Scientist: The target is a Roadblock/LC7 domain-containing protein from Paraburkholderia, and its site is a patch of strands with a neighbouring loop.

The target sequence is: MTTASDWVNGSQEATPESLRTLVKYLELSLDKGKSVVIMRQETGEFSVSLGDPSDDENPLKRQGTLAAGIASEILAFTRPGANLITSEGETYRFFRSFAQVGQAGAVVFAPS

The starting minibinder, 88 residues long, is: SNNLSEKELLILYRFFKGHYQFEKDKGENQELVDLLKELVDVYEIIEKALLNGDEKSVSKYTKELIKVAEKLKEKYGPDYKEVIAHRQ

Structure prediction before any mutation:
């Protein structure tokens, strides 16, 4: 098992597109004090939203979609629990967890 | 260690329920789905015991919850203690 911060899992030396995509959404979530929430759609793509799934008063705000391959790589390159990744000289600390959104399960990336 | 407050139990429930729903909808790892369902089911027994003031059942099934959570940790992660620590 390899942490995203180490890039030692036999991955490329450059930050993969998948992690750069995650970082883009993490930066948006930091600006708003929220989390990145991804949910699998029937098509196999993932919706990306910003919000706090435990906050019933404020619905998640849809931001975009991840292709299935991008979502799969994000999940492969991050771990459940605490993560530390470095992208283009900037360090991003977050906690990857799960949440219930209605009747569906979601993956949550919460900036630390 | 093996004693969990009601707050800690709720934190774990929300985490495991979300994980269960995610893996069930994905449908790719039935062993994981079955383990997560067991965790959710044990928690729901604890919840009923709490409502009924049945302290013996709460203690018994909290130990059972931890056993299943340790099984999950060994193969799939994360450590349930890490989940609690993050939310506190």

How do they meet?

Colleague: Binder helix 1 lies against target F46, S97, F98, Q100, A104, G105 and V107. A binder loop meets target P80, and helix 4 meets target F95. All structures and binding changes here come from a computational model of the interface, not from measurement.

Scientist: What happens with the binder mutations H19V and Q21S?

Colleague: The mutant ranks far worse. In helix 1, H19 rests against target F98, and Q21 against target Q100 and A104. With both shortened, the binder has no reliable placement. Lost packing is plausible, but neither mutation can be blamed alone.

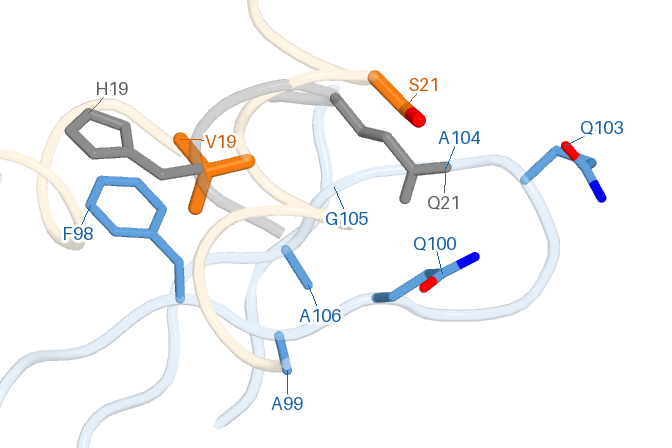
H19V and Q21S overlaid on the earlier pose near target F98, Q100 and A104, with old side chains gray, new ones orange and target residues blue. The close-ups each come from a single predicted structure, whose polar contacts are dashed; the text follows the consensus of the predictions, so the two can differ.

Scientist: And P78I, in the binder loop?

Colleague: Predicted binding is greatly improved. Isoleucine touches target P80 just as proline does, but binder F22 now reaches target A106, while binder E82 gains a salt bridge with target R79 and contact with G81. Removing proline's backbone constraint may let the interface settle more closely. P78I enters the parent sequence, on which subsequent mutants are built.

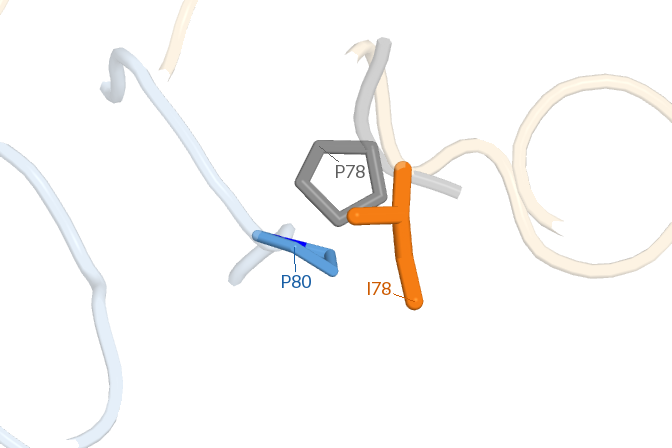
P78I beside target P80.

Scientist: What about H19L with Q30E?

Colleague: Predicted binding is sharply reduced, and the docking becomes uncertain. Q30, in helix 2, has no consistent target partner, so suspicion falls on losing the histidine ring against target F98, though the pair cannot establish that.

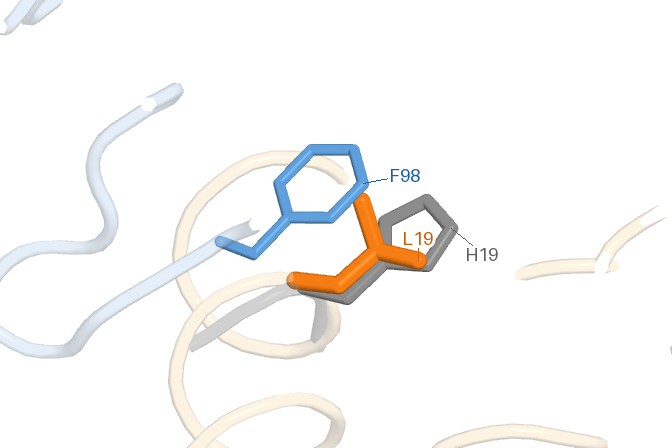
H19L overlaid on the earlier pose beside target F98.

Scientist: How do D25M and E82D fare?

Colleague: They rank far worse, with no dependable bound arrangement. D25, in helix 1, only grazes target R40, A104 and G105. E82, in helix 4, pairs with target R79, touches G81 and F95, and hydrogen-bonds to the A82 backbone. Aspartate keeps the charge but may lack the reach, and methionine could also contribute.

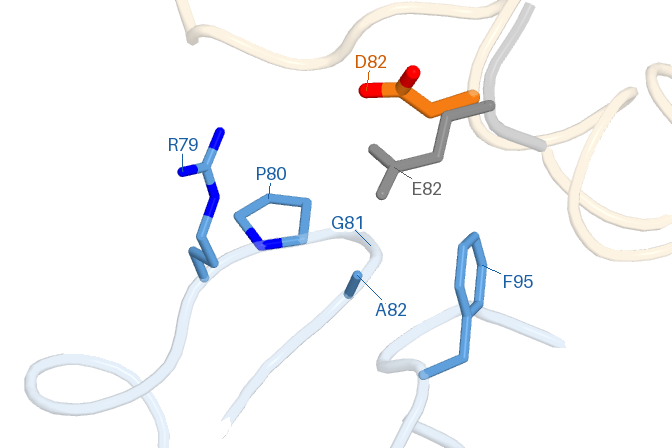
E82D with target R79, G81, A82 and F95.

Scientist: What does H19F do alone?

Colleague: It is predicted to weaken binding greatly, leaving the binder's position unresolved. Phenylalanine still offers target F98 an aromatic ring, so histidine's smaller size or polar nitrogens may be what suits this spot.

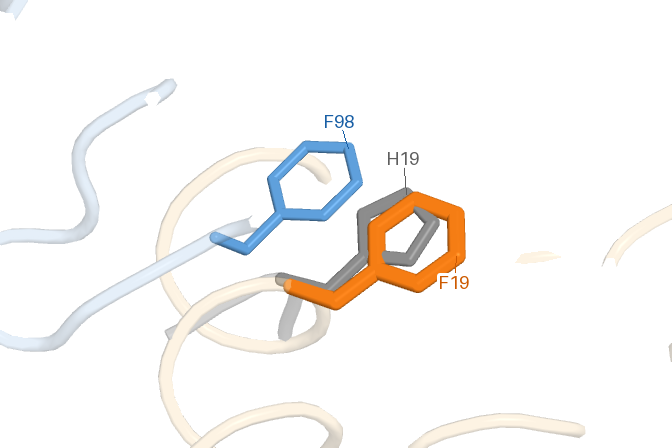
H19F beside target F98.

Scientist: And F15H with D25N, both in helix 1?

Colleague: The modelled interaction gets stronger. H15 keeps phenylalanine's contacts with target S97 and F98 and adds a hydrogen bond to the F98 backbone. N25 lies against target R40 and hydrogen-bonds to it, where aspartate only brushes past. Either new bond could help, and both mutations join the parent sequence.

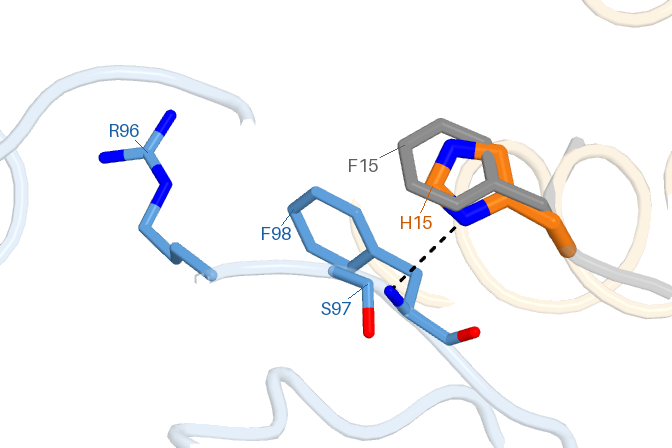
F15H with target R96, S97 and F98.

Scientist: What about K17N and H19S, on that same helix?

Colleague: That mutant ranks far worse. N17 trades lysine's packing against target Q100 for a hydrogen bond, and S19 still touches target F98. The smaller side chains probably bury less surface, although their effects cannot be separated.

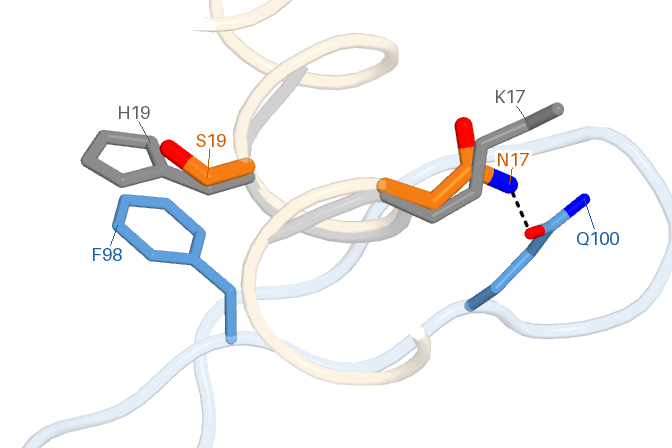
K17N and H19S with target F98 and Q100.

Scientist: How does H86M, in helix 4, compare?

Colleague: Predicted binding is greatly reduced. Methionine keeps histidine's contact with target F95 and adds P80 and G81, while binder Q21 gains target Q100. However, binder H15 loses its backbone hydrogen bond, and binder F22 and I78 lose target L75 and P80, respectively. The local gains seem to come with a shift that spoils the fit elsewhere.

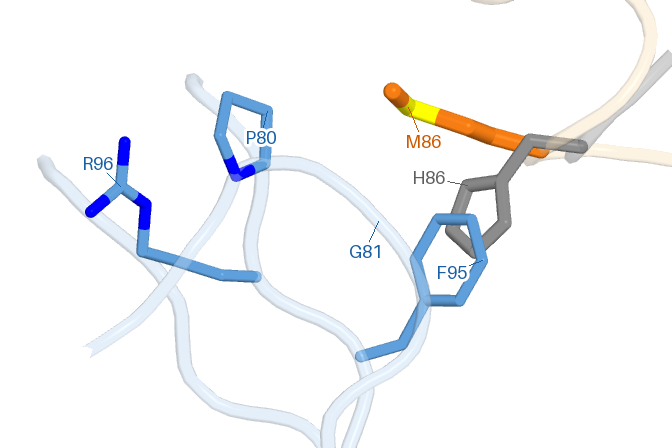
H86M near target P80, G81 and F95, with the old binder overlaid on the new pose.

Scientist: And Y76M with V83S?

Colleague: The pair ranks far worse and yields no trustworthy placement. Y76, in helix 3, only skims target P80, as V83 in helix 4 does target F95. Such light contacts explain little, but these residues might support the binder's own fold.

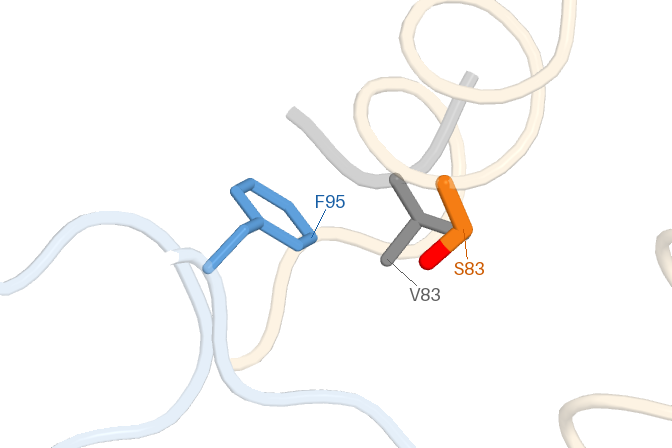
V83S beside target F95.

Scientist: What does E82W do?

Colleague: The modelled interaction gets much weaker. In the current parent sequence, E82 rests against target F95, and tryptophan does too. But binder F22 loses target A106 and binder I78 loses target P80, suggesting that the bulky ring displaces the binder.

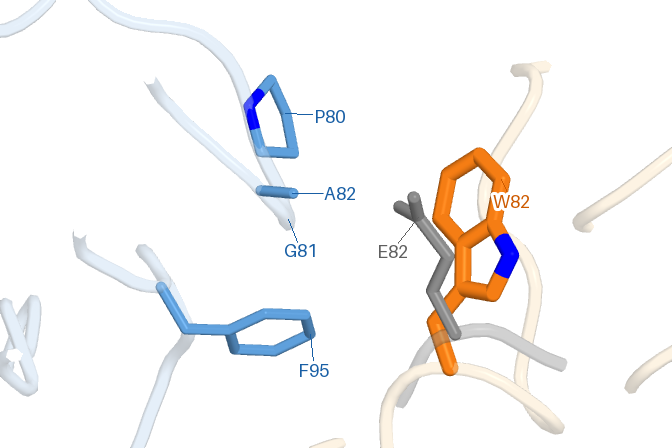
E82W with target P80, G81, A82 and F95.

Scientist: And Y76M by itself?

Colleague: It ranks far worse, even without V83S. Either side chain only skims target P80, yet binder F22 loses target L75 and A106. Tyrosine may therefore help position the interface indirectly.

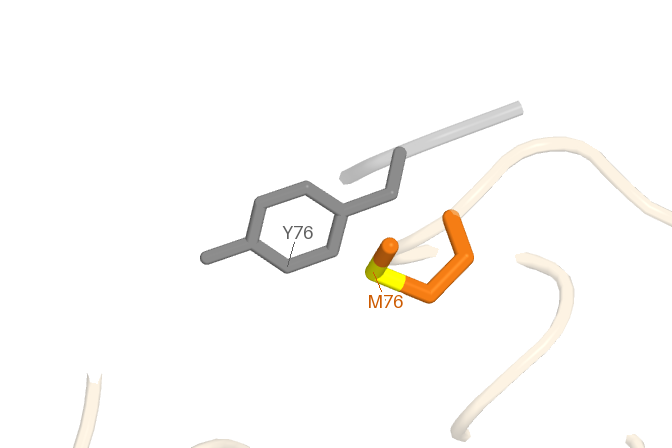
Y76M, with no target residue close enough to be drawn.

Scientist: What about R14F and H15R, in helix 1?

Colleague: Together they are predicted to weaken binding severely, and no clear docking emerges. R14 lightly touches target F98, A99 and Q100, while H15 bonds to the target F98 backbone. A long arginine may fit that bonding geometry poorly, but either mutation could be responsible.

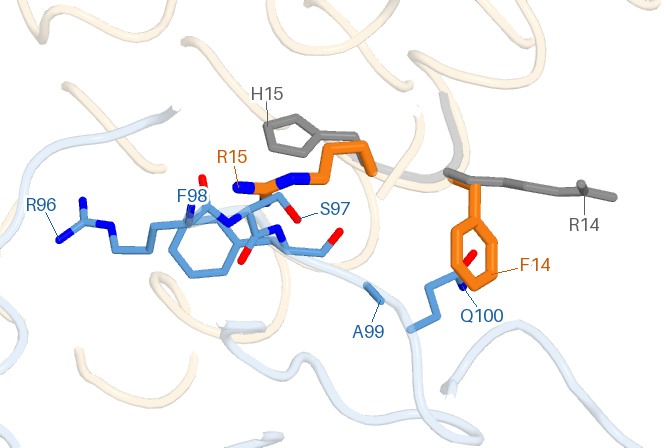
R14F and H15R overlaid on the earlier pose near target R96 through Q100.

Scientist: How does R14T fare?

Colleague: Predicted binding is much reduced. Threonine grazes the same target residues as arginine, so local contacts don't explain it. Elsewhere, binder R87 gains hydrogen bonds to target S97 and the F98 backbone, while binder F22 loses target L75 and A106. Those bonds apparently fail to compensate.

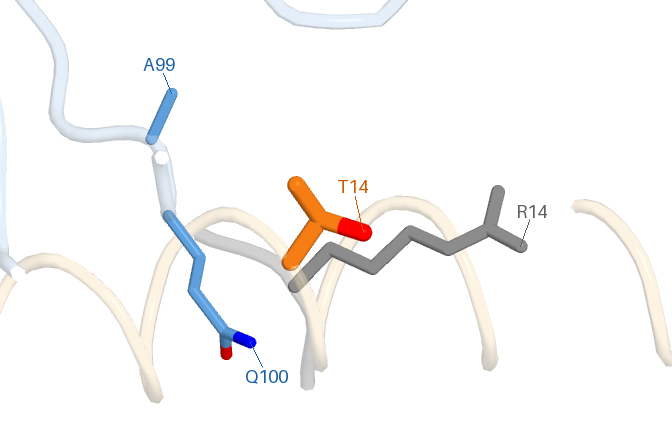
R14T with target A99 and Q100.

Scientist: And Q21L with F22W, in helix 1?

Colleague: Predicted binding is essentially unchanged. L21 keeps glutamine's contact with target A104 and adds Q100. W22 retains target F46, F98, G105, A106 and V107 but loses L75, and binder I78 loses target P80. Gains and losses may cancel, and neither mutation is kept from this mutant.

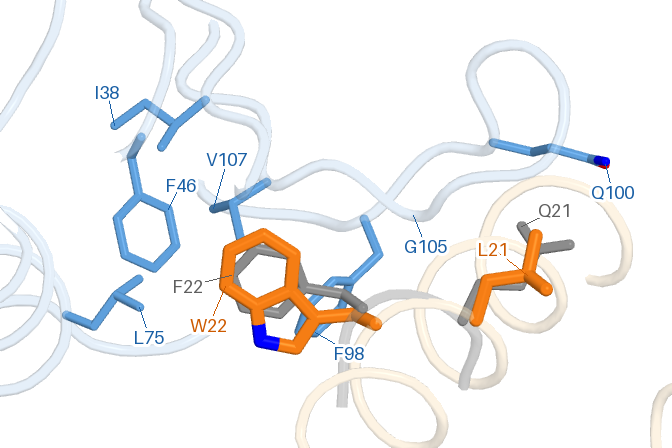
Q21L and F22W with target F46, L75, F98, Q100 and V107.

Scientist: What if Q21L comes with R87F instead?

Colleague: This mutant ranks better and becomes the parent sequence. L21 again spans target Q100 and A104. In helix 4, F87 settles against target S97, where arginine only brushes S97, F98 and A99. Binder K17 loses target Q100, but the added nonpolar packing may outweigh that. Neither mutation earns the credit alone.

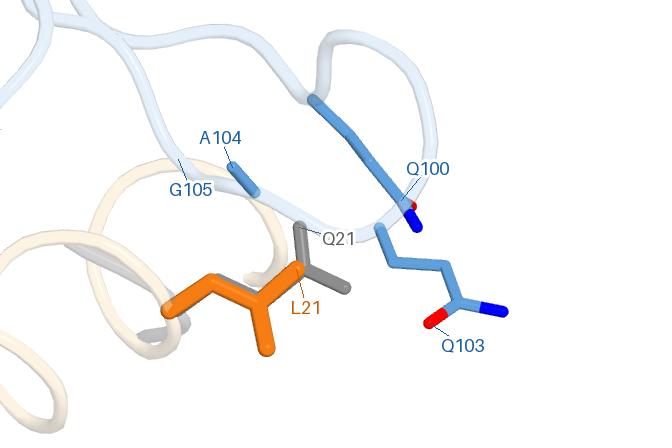
Q21L with target Q100, Q103, A104 and G105.

Scientist: What about N25A and K60Y?

Colleague: They rank about the same, so the parent sequence stays. Alanine gives up the hydrogen bond to target R40, and position 60, in helix 3, makes no lasting target contact either way. That bond looks dispensable, unless tyrosine compensates indirectly.

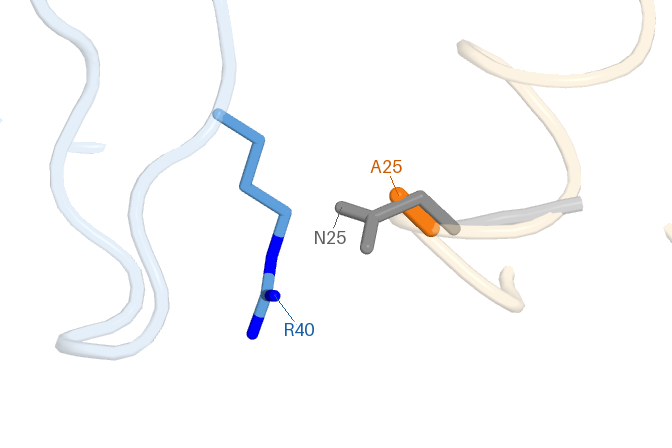
N25A beside target R40.

Scientist: And G18M with G77I?

Colleague: Predicted binding is sharply reduced, without a credible bound structure. G18, in helix 1, sits close to target F98, A99, Q100, G105 and A106, while G77, in the loop, lies near target R79 and P80. Large side chains may crowd these spots or restrict backbone shapes that glycine allows.

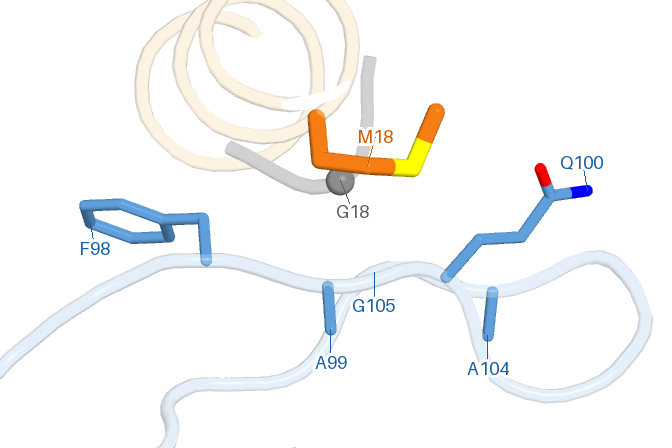
G18M with target F98, A99, Q100, A104 and G105.

Scientist: What does L21I do?

Colleague: The modelled interaction stays about as strong. Isoleucine keeps target Q100 and A104 and adds G105 without evident benefit, suggesting that either branched hydrophobic side chain fits. Leucine is retained.

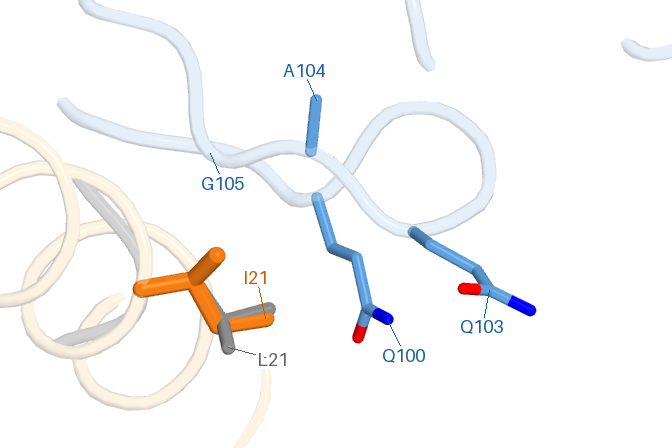
L21I with target Q100, Q103, A104 and G105.

Scientist: Which design is best overall?

Colleague: The one carrying F15H, Q21L, D25N, P78I and R87F. It ranks far better than the start, and its interface is predicted with confidence.

Its sequence is: SNNLSEKELLILYRHFKGHYLFEKNKGENQELVDLLKELVDVYEIIEKALLNGDEKSVSKYTKELIKVAEKLKEKYGIDYKEVIAHFQ

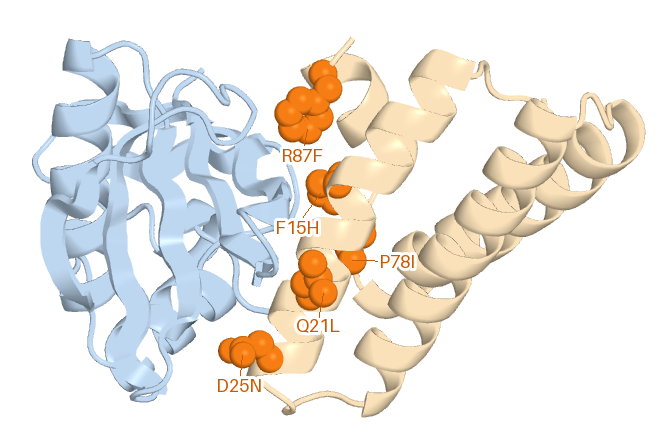
The whole final complex, with the target pale blue, the binder pale orange and side chains that differ from the start as orange spheres.

Scientist: So what does this target want from a binder?

Colleague: Along helix 1, the predictions favor an aromatic residue at binder position 22, nestled among target F46, L75, F98 and V107, and a branched hydrophobic one at 21 against target Q100 and A104. They favor histidines at 15 and 19, the first bonding to the target F98 backbone and the second resting against that residue. Position 25 appears more tolerant.

Across the rest of the site, they favor binder isoleucine 78 against target P80, the clearest single gain, and glutamate 82 reaching target R79 and the A82 backbone. Binder histidine 86 covers target F95, and binder phenylalanine 87 meets target S97.

They argue against replacing binder H19, putting tryptophan at 82 or methionine at 86, and, on evidence from paired mutations only, shortening E82 or enlarging G18 and G77. Binder R14 and Y76 are also best kept, since even residues that hardly meet the target can be costly to change.